The target is the MH1 domain of the Smad protein daf-3 from Caenorhabditis elegans.

Target sequence: KIVEYLMYYRTLKESELIQLNAYRTKRNRLSLNLVKNNIDREFDQKACESLVKKLKDKKNDLQNLIDVVLSKGTKYTGCITIPRTLDGRLQVHGRKGFPHVVYGKLWRFNEMTKNETRHVDHCKHAFEMKSDMVCVNPYHYEIVIGTMIV

Starting minibinder: GLFDGEEFDPDLSDFDKELILKRKGREVVAFLLGIAERLFGSPEELDRAYDLLNEMLDEANKAKSFEEIRRIYRKYMRRLRALLREYRRERARQ

The predicted pose of the binder on its target:
């Protein structure tokens, strides 16, 4: 139920609509596929289920997740934390990623890597702080603009 | 070069590496698309070129390394050149 609501607000719905429209001509299909991300609904479902399960005994954090996702970030919420692993990576559905990247991609940013993000000033458990807990609130991270490409 | 300086930050996750490879694959397909649109002179010729480039993108999206993307680039550059030679021979017969 909670997972169903959180999945409804994930970032990749627009991509599904773009795919339906892309088959009008071969050139248009190619152009759209050159800019879109792939949809992996099964992974997204497992990632969302994993987070909700981790937060089930942390009701304030779970409520913060619901509030920030459903408001699309217009409602201020505090940190949403999970324990940090030794290498900082989270395993979901057989794949490893950084937790703030996995969940930022799920609800906020269509494409990003660890090196393309920075935390907001009020985040107390940001990934780069390397504390025992890591914040996965998608609205506690922004995309860095202006990094030079060599 | 399309492939100059391509190496992974050793601290990247599987997810980060996958995204960087997909971005590179899209970049090399876009590069060949630009070449095809300059060199192929008719809608019929471009139609076949677009088929090749859609096929190329499907392969590139599955690549697991920069070397695989480089191999795919060389494969499809050869196929585009062969297609262009085919059309030049056809035009010469007319």
């Amino acid at each position: 139920k909670i997972v169903e609501y959180l999945m409804y607000y994930r970032t990749l719905k627009e991509s599904e609509l773009i795919q339906l429209n892309a088959y009008r001509t071969k050139r248009n299909r190619l152009s759209l596929n050159l800019v879109k991300n792939n949809i992996d609904r099964e992974f997204d479902q497992k990632a969302c289920e994993s987070l909700v399960k981790k937060l089930k005994d942390k009701k304030n954090d779970l409520q913060n997740l619901i509030d920030v996702v459903l408001s699309k970030g217009t409602k201020y919420t505090g940190c949403i934390t999970i324990p940090r692993t030794l290498d900082g990576r989270l395993q979901v559905h057989g794949r490893k990623g950084f937790p703030h990247v996995v969940y930022g991609k799920l609800w906020r940013f269509n494409e990003m890597t660890k090196n393309e993000t920075r935390h907001v000033d009020h985040c107390k458990h940001a990934f780069e702080m390397k504390s025992d807990m890591v914040c996965v609130n998608p609205y506690h991270y922004e995309i860095v603009i202006g990094t030079m490409i060599v | 070069g399309l492939f100059d300086g391509e190496e992974f930050d050793p601290d990247l996750s599987d997810f980060d590496k996958e995204l960087i490879l997909k971005r590179k694959g899209r970049e090399v397909v876009a590069f060949l698309l630009g070449i095809a649109e300059r060199l192929f002179g008719s809608p019929e010729e471009l139609d076949r070129a677009y088929d090749l480039l859609n096929e190329m993108l499907d392969e590139a999206n599955k690549a697991k390394s920069f070397e695989e993307i480089r191999r795919i680039y060389r494969k499809y550059m050869r196929r585009l050149r062969a297609l262009l030679r085919e059309y030049r021979r056809e035009r010469a017969r007319q």

All complexes here are computed models, and every binding outcome is predicted from them rather than measured.

The first design mutates Asn54 to Glu in the binder's second helix, where the asparagine rests against target Leu30. The modelled interaction gets stronger. Glu54 forms a salt bridge with target Arg29, a pairing unavailable to a neutral amide and the likely source of the gain. This design becomes the template, the best so far and the base for further mutation.

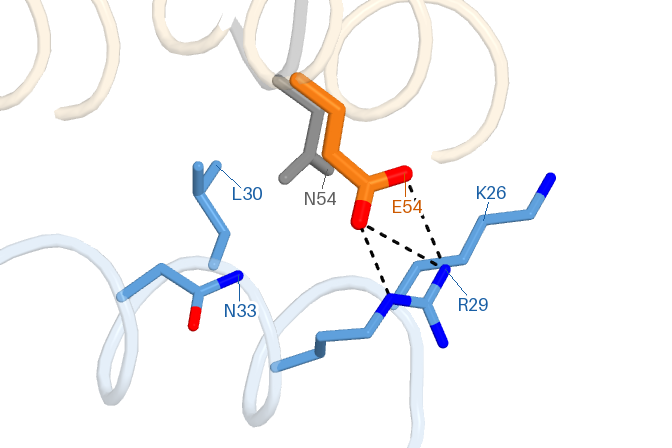
Binder Asn54 to Glu, with the old side chain in gray, the new in orange, and target Lys26, Arg29, Leu30 and Asn33 in blue. Dashes in these pictures mark polar contacts in a single prediction; the text counts only contacts that most of the models share.

Leu33 to Met changes a first-helix residue that lies against target Arg27 and Leu30. The design scores below the template and is set aside. Methionine touches the same residues, while contacts shift around binder Asp11 and Phe15. The cause is unclear, though a more flexible side chain may cost more to hold in place.

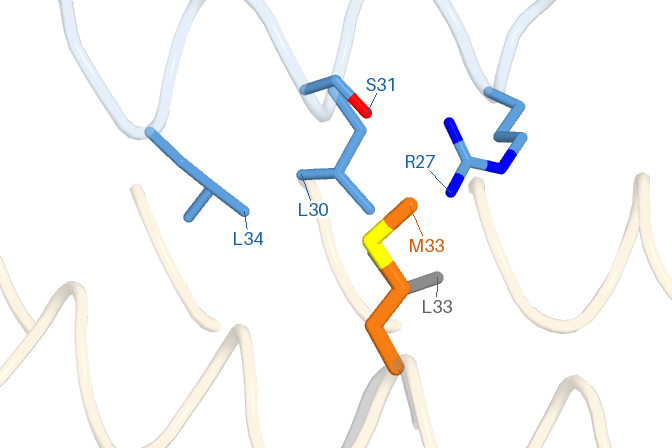
Binder Leu33 to Met beside target Arg27, Leu30, Ser31 and Leu34.

The next design combines Arg26 to His, Glu37 to Arg, Asp47 to Asn and Leu57 to Trp. The first three original residues form salt bridges with target Glu111, Arg27 and Lys26, respectively, and Leu57 touches target Asn33 and Leu34. Predicted binding is far weaker, and the binder cannot be placed reliably. Removing so much charge pairing is a plausible cause, but no single mutation can be blamed.

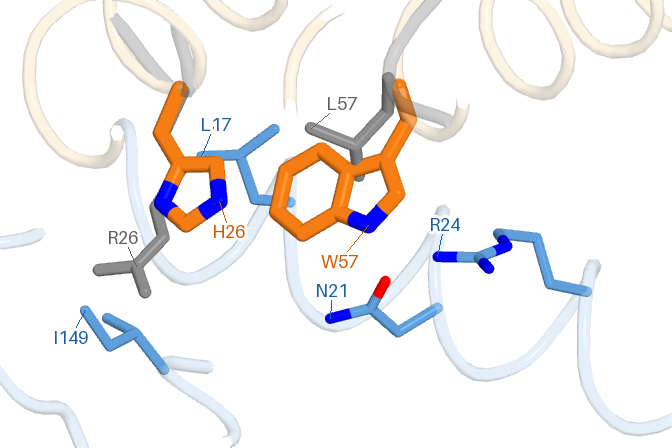
Binder Arg26 to His and Leu57 to Trp, with target Leu17, Asn21, Arg24 and Ile149.

Now take Phe15 to Leu, Lys22 to Arg, Leu33 to Met and Glu44 to Lys together. Phe15, early in the first helix, sits among target Phe43, Arg95, Gly97, Val101 and Lys105. Lys22 only grazes target Asn37 and Asn38, Leu33 meets target Arg27 and Leu30, and Glu44 has no lasting partner. The design comes out ahead in the prediction, and all four mutations enter the template.

Leu15 occupies much the same site and keeps a backbone hydrogen bond to target Lys96, while Arg22 settles against target Asn38. Met33 retains leucine's neighbors, and Lys44 stays free. Fit at position 15 or 22 may explain the gain, but neither is isolated. Met33 was unfavorable alone, so being carried forward does not show that it helps.

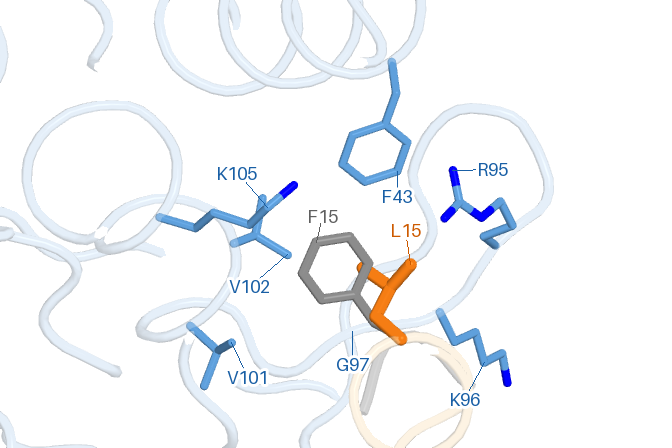
Binder Phe15 to Leu among target Phe43, Arg95, Lys96, Gly97, Val101, Val102 and Lys105.

Ala30 to Phe enlarges a first-helix residue that just brushes target Leu34. Predicted binding is probably weaker, so alanine stays. The ring does lie against Leu34, and binder Arg23 gains contact with target Ile149, so the contacts do not explain the apparent loss.

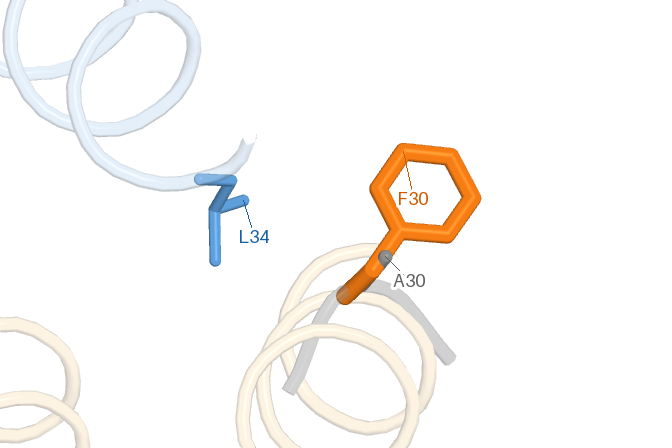
Binder Ala30 to Phe next to target Leu34.

Another design joins Ser13 to Asp, Leu15 to Phe, Met33 to Leu and Tyr50 to Phe. Loop residue Ser13 touches target Gly97 and Phe98, and Leu15 fills the neighboring site by target Phe43. Met33 and Tyr50 share the target helix around Arg27. The result falls far behind in the prediction, with no dependable binding geometry. Since Phe15 and Leu33 were both present in earlier templates, suspicion falls on Asp13, Phe50 or the combination.

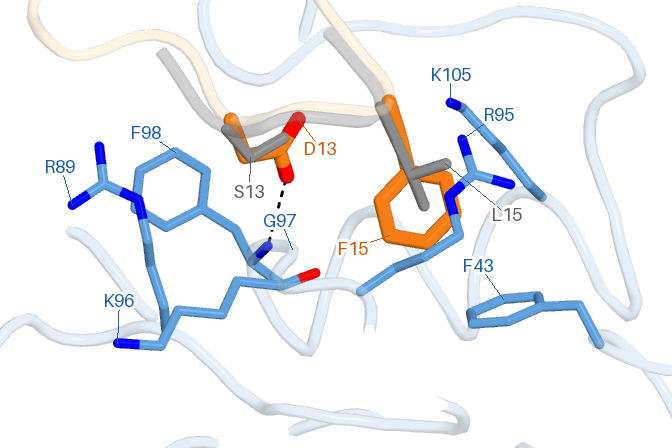
Binder Leu15 to Phe and Ser13 to Asp near target Phe43, Arg89, Arg95, Lys96, Gly97 and Phe98.

Leu12 to Trp, Asp16 to Glu, Arg22 to Ser and Arg26 to Thr span the binder's loop and first helix. The backbone of Leu12 hydrogen-bonds to target Arg89, Asp16 touches target Thr113, Arg22 meets target Asn38, and Arg26 engages target Leu34 and Glu111. The set is computed to be strongly unfavorable, leaving the binder's placement uncertain. Threonine cannot replace arginine's salt bridge, which may be part of the reason.

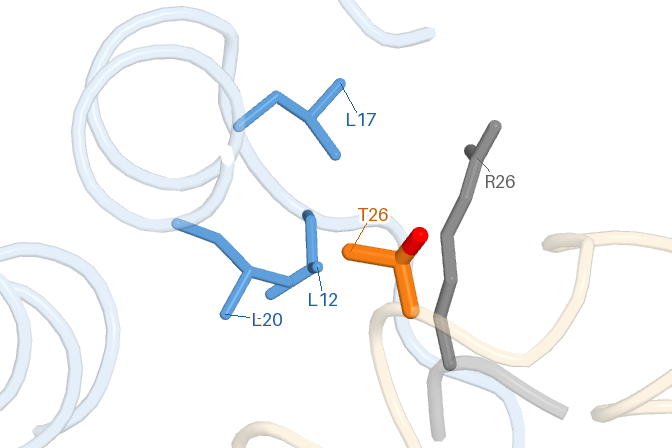
Binder Arg26 to Thr, with target Leu12, Leu17 and Leu20.

Leu19 to Ile moves the branch point of a first-helix side chain resting on target Glu111 and Met112. The modelled interaction probably gets weaker, and leucine is retained. Ile19 trades target Met112 for Thr113, and binder Leu15 loses touch with target Phe43. Branching nearer the backbone may disturb how this helix sits.

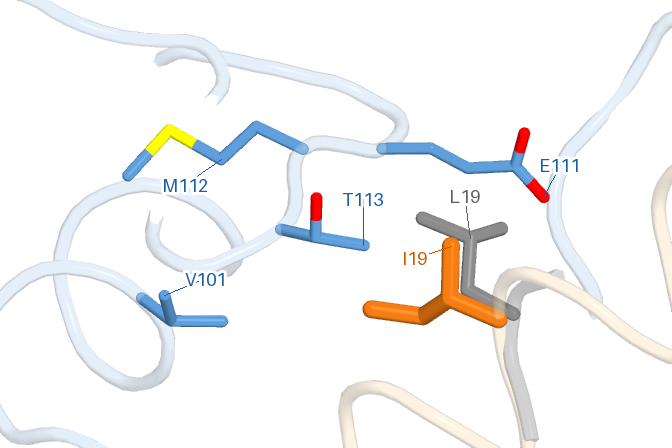
Binder Leu19 to Ile beside target Val101, Glu111, Met112 and Thr113.

Glu37 to Gln neutralizes the first-helix partner in a salt bridge with target Arg27. This design comes out behind in the prediction. Gln37 hardly reaches the arginine, and binder Met33 loses contact with it too. Because glutamine is nearly the size of glutamate, charge is likely what matters.

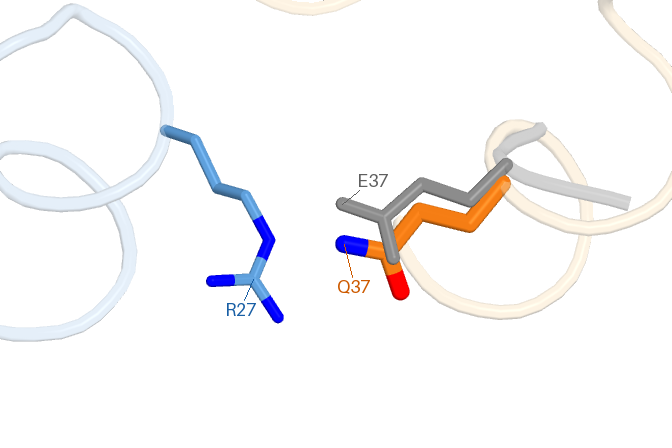
Binder Glu37 to Gln with target Arg27.

Tyr50 to Phe, now on its own, removes the hydroxyl from a second-helix ring lying against target Lys26 and Arg27. The design scores above the template and replaces it. Phe50 keeps both neighbors and adds target Tyr23 and Leu30. Nearby, binder Glu37 hydrogen-bonds to target Tyr23, and binder Val29 and Pro43 reach target Leu30 and Leu20, respectively. With no hydroxyl to bury, the ring presumably fits this largely nonpolar patch more closely. That also makes Phe50 an unlikely sole cause of the loss in the Asp13 design.

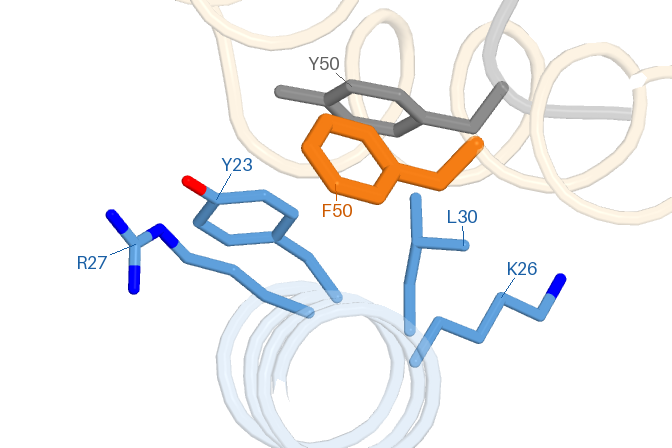
Binder Tyr50 to Phe among target Tyr23, Lys26, Arg27 and Leu30.

Ile20 to Gln puts a polar side chain where the first helix leans on target Thr113. Predicted binding is much weaker, and no trustworthy arrangement emerges. Isoleucine may supply important nonpolar packing, either against the target or within the binder.

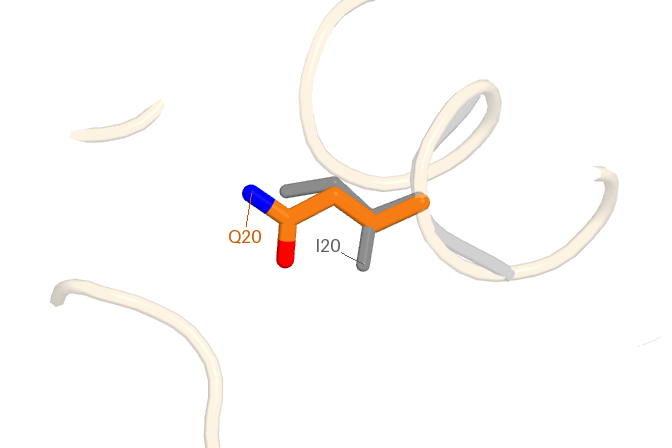
Close-up of binder Ile20 to Gln.

Glu54 to Tyr places a ring at the position paired with target Arg29. The design scores far below the template, and its docking is unresolved. Lost charge is probably only part of the explanation, since neutral asparagine is tolerated in the starting design. Tyrosine's bulk may add a penalty.

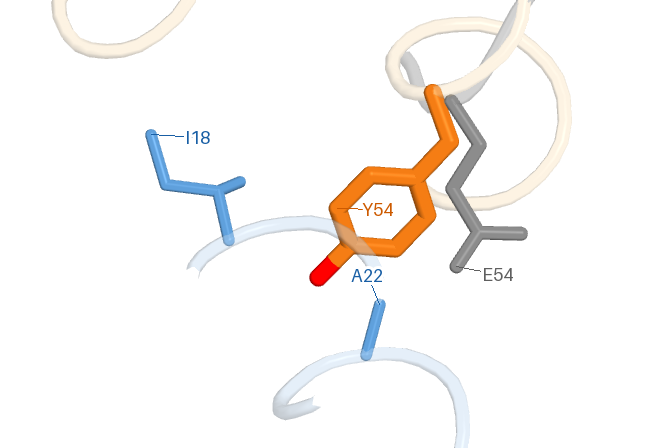
Binder Glu54 to Tyr, with target Ile18 and Ala22.

Consider Arg22 to Asn, Arg26 to Leu, Lys44 to Leu and Leu57 to Trp. In the template, Arg22 touches target Asn38, Arg26 holds target Leu34 and Glu111, Lys44 now meets target Gln19, and Leu57 covers target Leu30, Asn33 and Leu34. The modelled interaction gets far weaker, with no reliable complex to inspect. Losing the Arg26 salt bridge and crowding position 57 are both plausible causes, but they cannot be separated here.

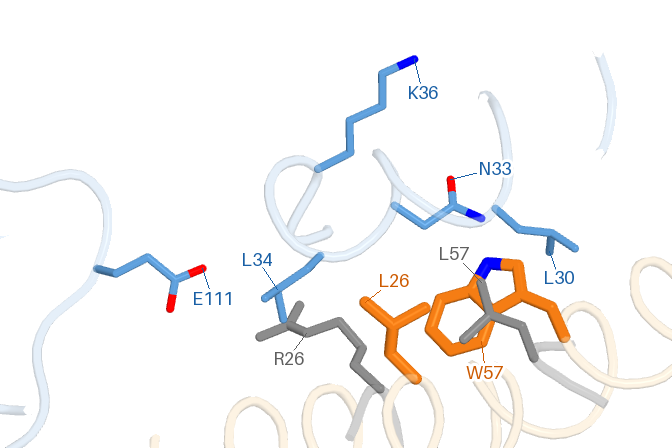
Binder Arg26 to Leu and Leu57 to Trp near target Leu30, Asn33, Leu34, Lys36 and Glu111.

A further design makes Asp16 to Tyr, Arg26 to Asn, Pro43 to Val and Leu46 to Met. Asp16 rests on target Thr113 and Arg26 pairs with target Glu111. In the second helix, Pro43 touches target Gln19 and Leu20, and Leu46 touches target Tyr23. The combination is computed to be highly unfavorable.

Val43 and Met46 keep the old partners, but the binder shifts. Tyr16 meets target Gln45, Asn26 hydrogen-bonds to target Asn110 and the Asn33 backbone, and the binder loop loses contacts with target Arg89, Gly97 and Phe98. The new interactions apparently do not repay those lost.

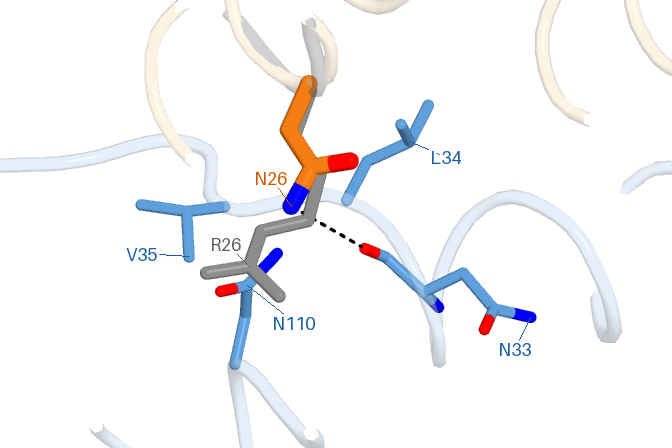
Binder Arg26 to Asn beside target Asn33, Leu34, Val35 and Asn110.

Leu19 to Thr, Glu27 to Arg, Lys44 to Glu and Phe50 to Tyr alter both helices. Leu19 lies on target Glu111 and Met112, Glu27 has no regular target partner, Lys44 touches target Gln19, and Phe50 sits between target Tyr23 and Leu30. This design comes out far behind in the prediction. The binder docks differently, with Thr19, Arg27 and Glu44 making no sustained contact and Tyr50 facing target Tyr23, Arg24, Arg29 and Leu32. Adding polarity at two packing positions may contribute, as may the charge reversals.

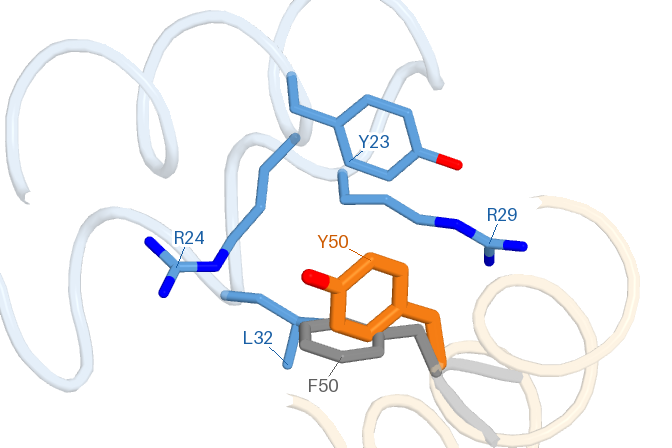
Binder Phe50 to Tyr with target Tyr23, Arg24, Arg29 and Leu32.

Leu15 to Phe and Met33 to Gln are next combined with Glu27 to Arg and Phe50 to Tyr. Leu15 lies against target Phe43 and the strand from Arg95 to Gly97, Met33 and Phe50 share target Leu30, and Glu27 is outside the interface. Predicted binding is far weaker, and the model finds no convincing placement. Phe15 and Tyr50 coexist in the starting design, so Gln33 or Arg27 may be adding to the expected cost of giving up Phe50.

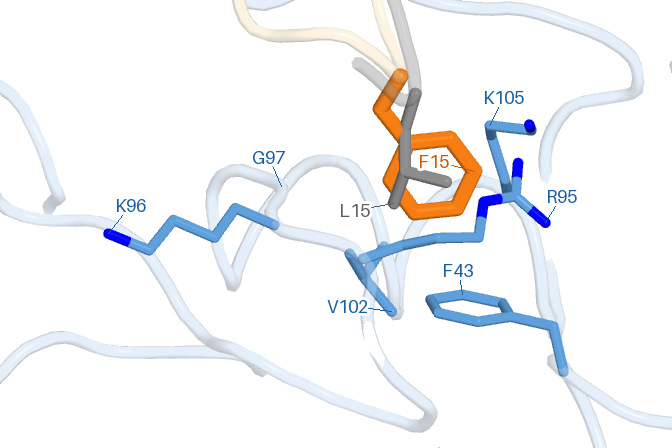
Binder Leu15 to Phe among target Phe43, Arg95, Lys96, Gly97, Val102 and Lys105.

The best design overall is the template carrying Phe15 to Leu, Lys22 to Arg, Leu33 to Met, Glu44 to Lys, Tyr50 to Phe and Asn54 to Glu. Its predicted binding is far stronger than that of the start, and its interface is modelled with moderate confidence.

Final sequence: GLFDGEEFDPDLSDLDKELILRRKGREVVAFLMGIAERLFGSPKELDRAFDLLEEMLDEANKAKSFEEIRRIYRKYMRRLRALLREYRRERARQ

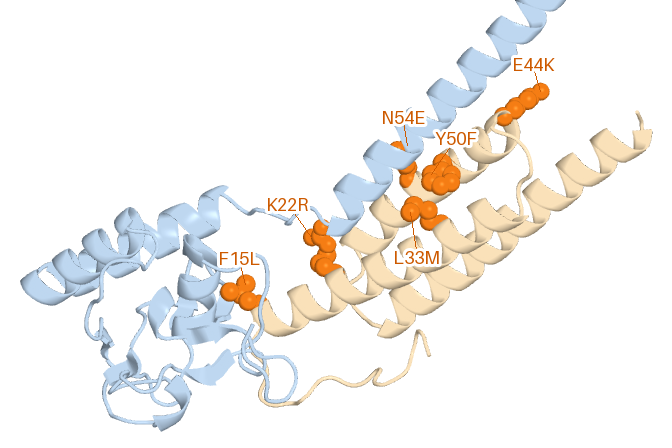
The final complex, with the target in pale blue, the binder in pale orange, and side chains that differ from the start as orange spheres.

The predictions favor a binder that covers two regions of this target. Along the target helix from Tyr23 to Leu34, they favor nonpolar packing from binder positions 29, 33, 50, 53 and 57, with Phe preferred to Tyr at 50. Acidic binder residues border this patch: Glu54 pairs with target Arg29, and Asp47 and Asp51 with target Lys26. Glu is also preferred to Gln at binder position 37, although its final partner is target Tyr23 rather than Arg27.

In the second region, binder Leu15 lies against the target strand and shares a backbone hydrogen bond with it, while binder Leu19 and Ile20 cover target Glu111 to Thr113. Binder Glu18 pairs with target Arg95, and binder Arg23 and Arg26 with target Glu111. Every design replacing Arg26 scores far lower, though always alongside other mutations.

On the binder, the predictions argue against Gln at 20, Tyr at 54, and probably Phe at 30 and Ile at 19. Met33 has no demonstrated advantage over Leu. Overall, they favor matched charges around closely fitting nonpolar side chains over added bulk.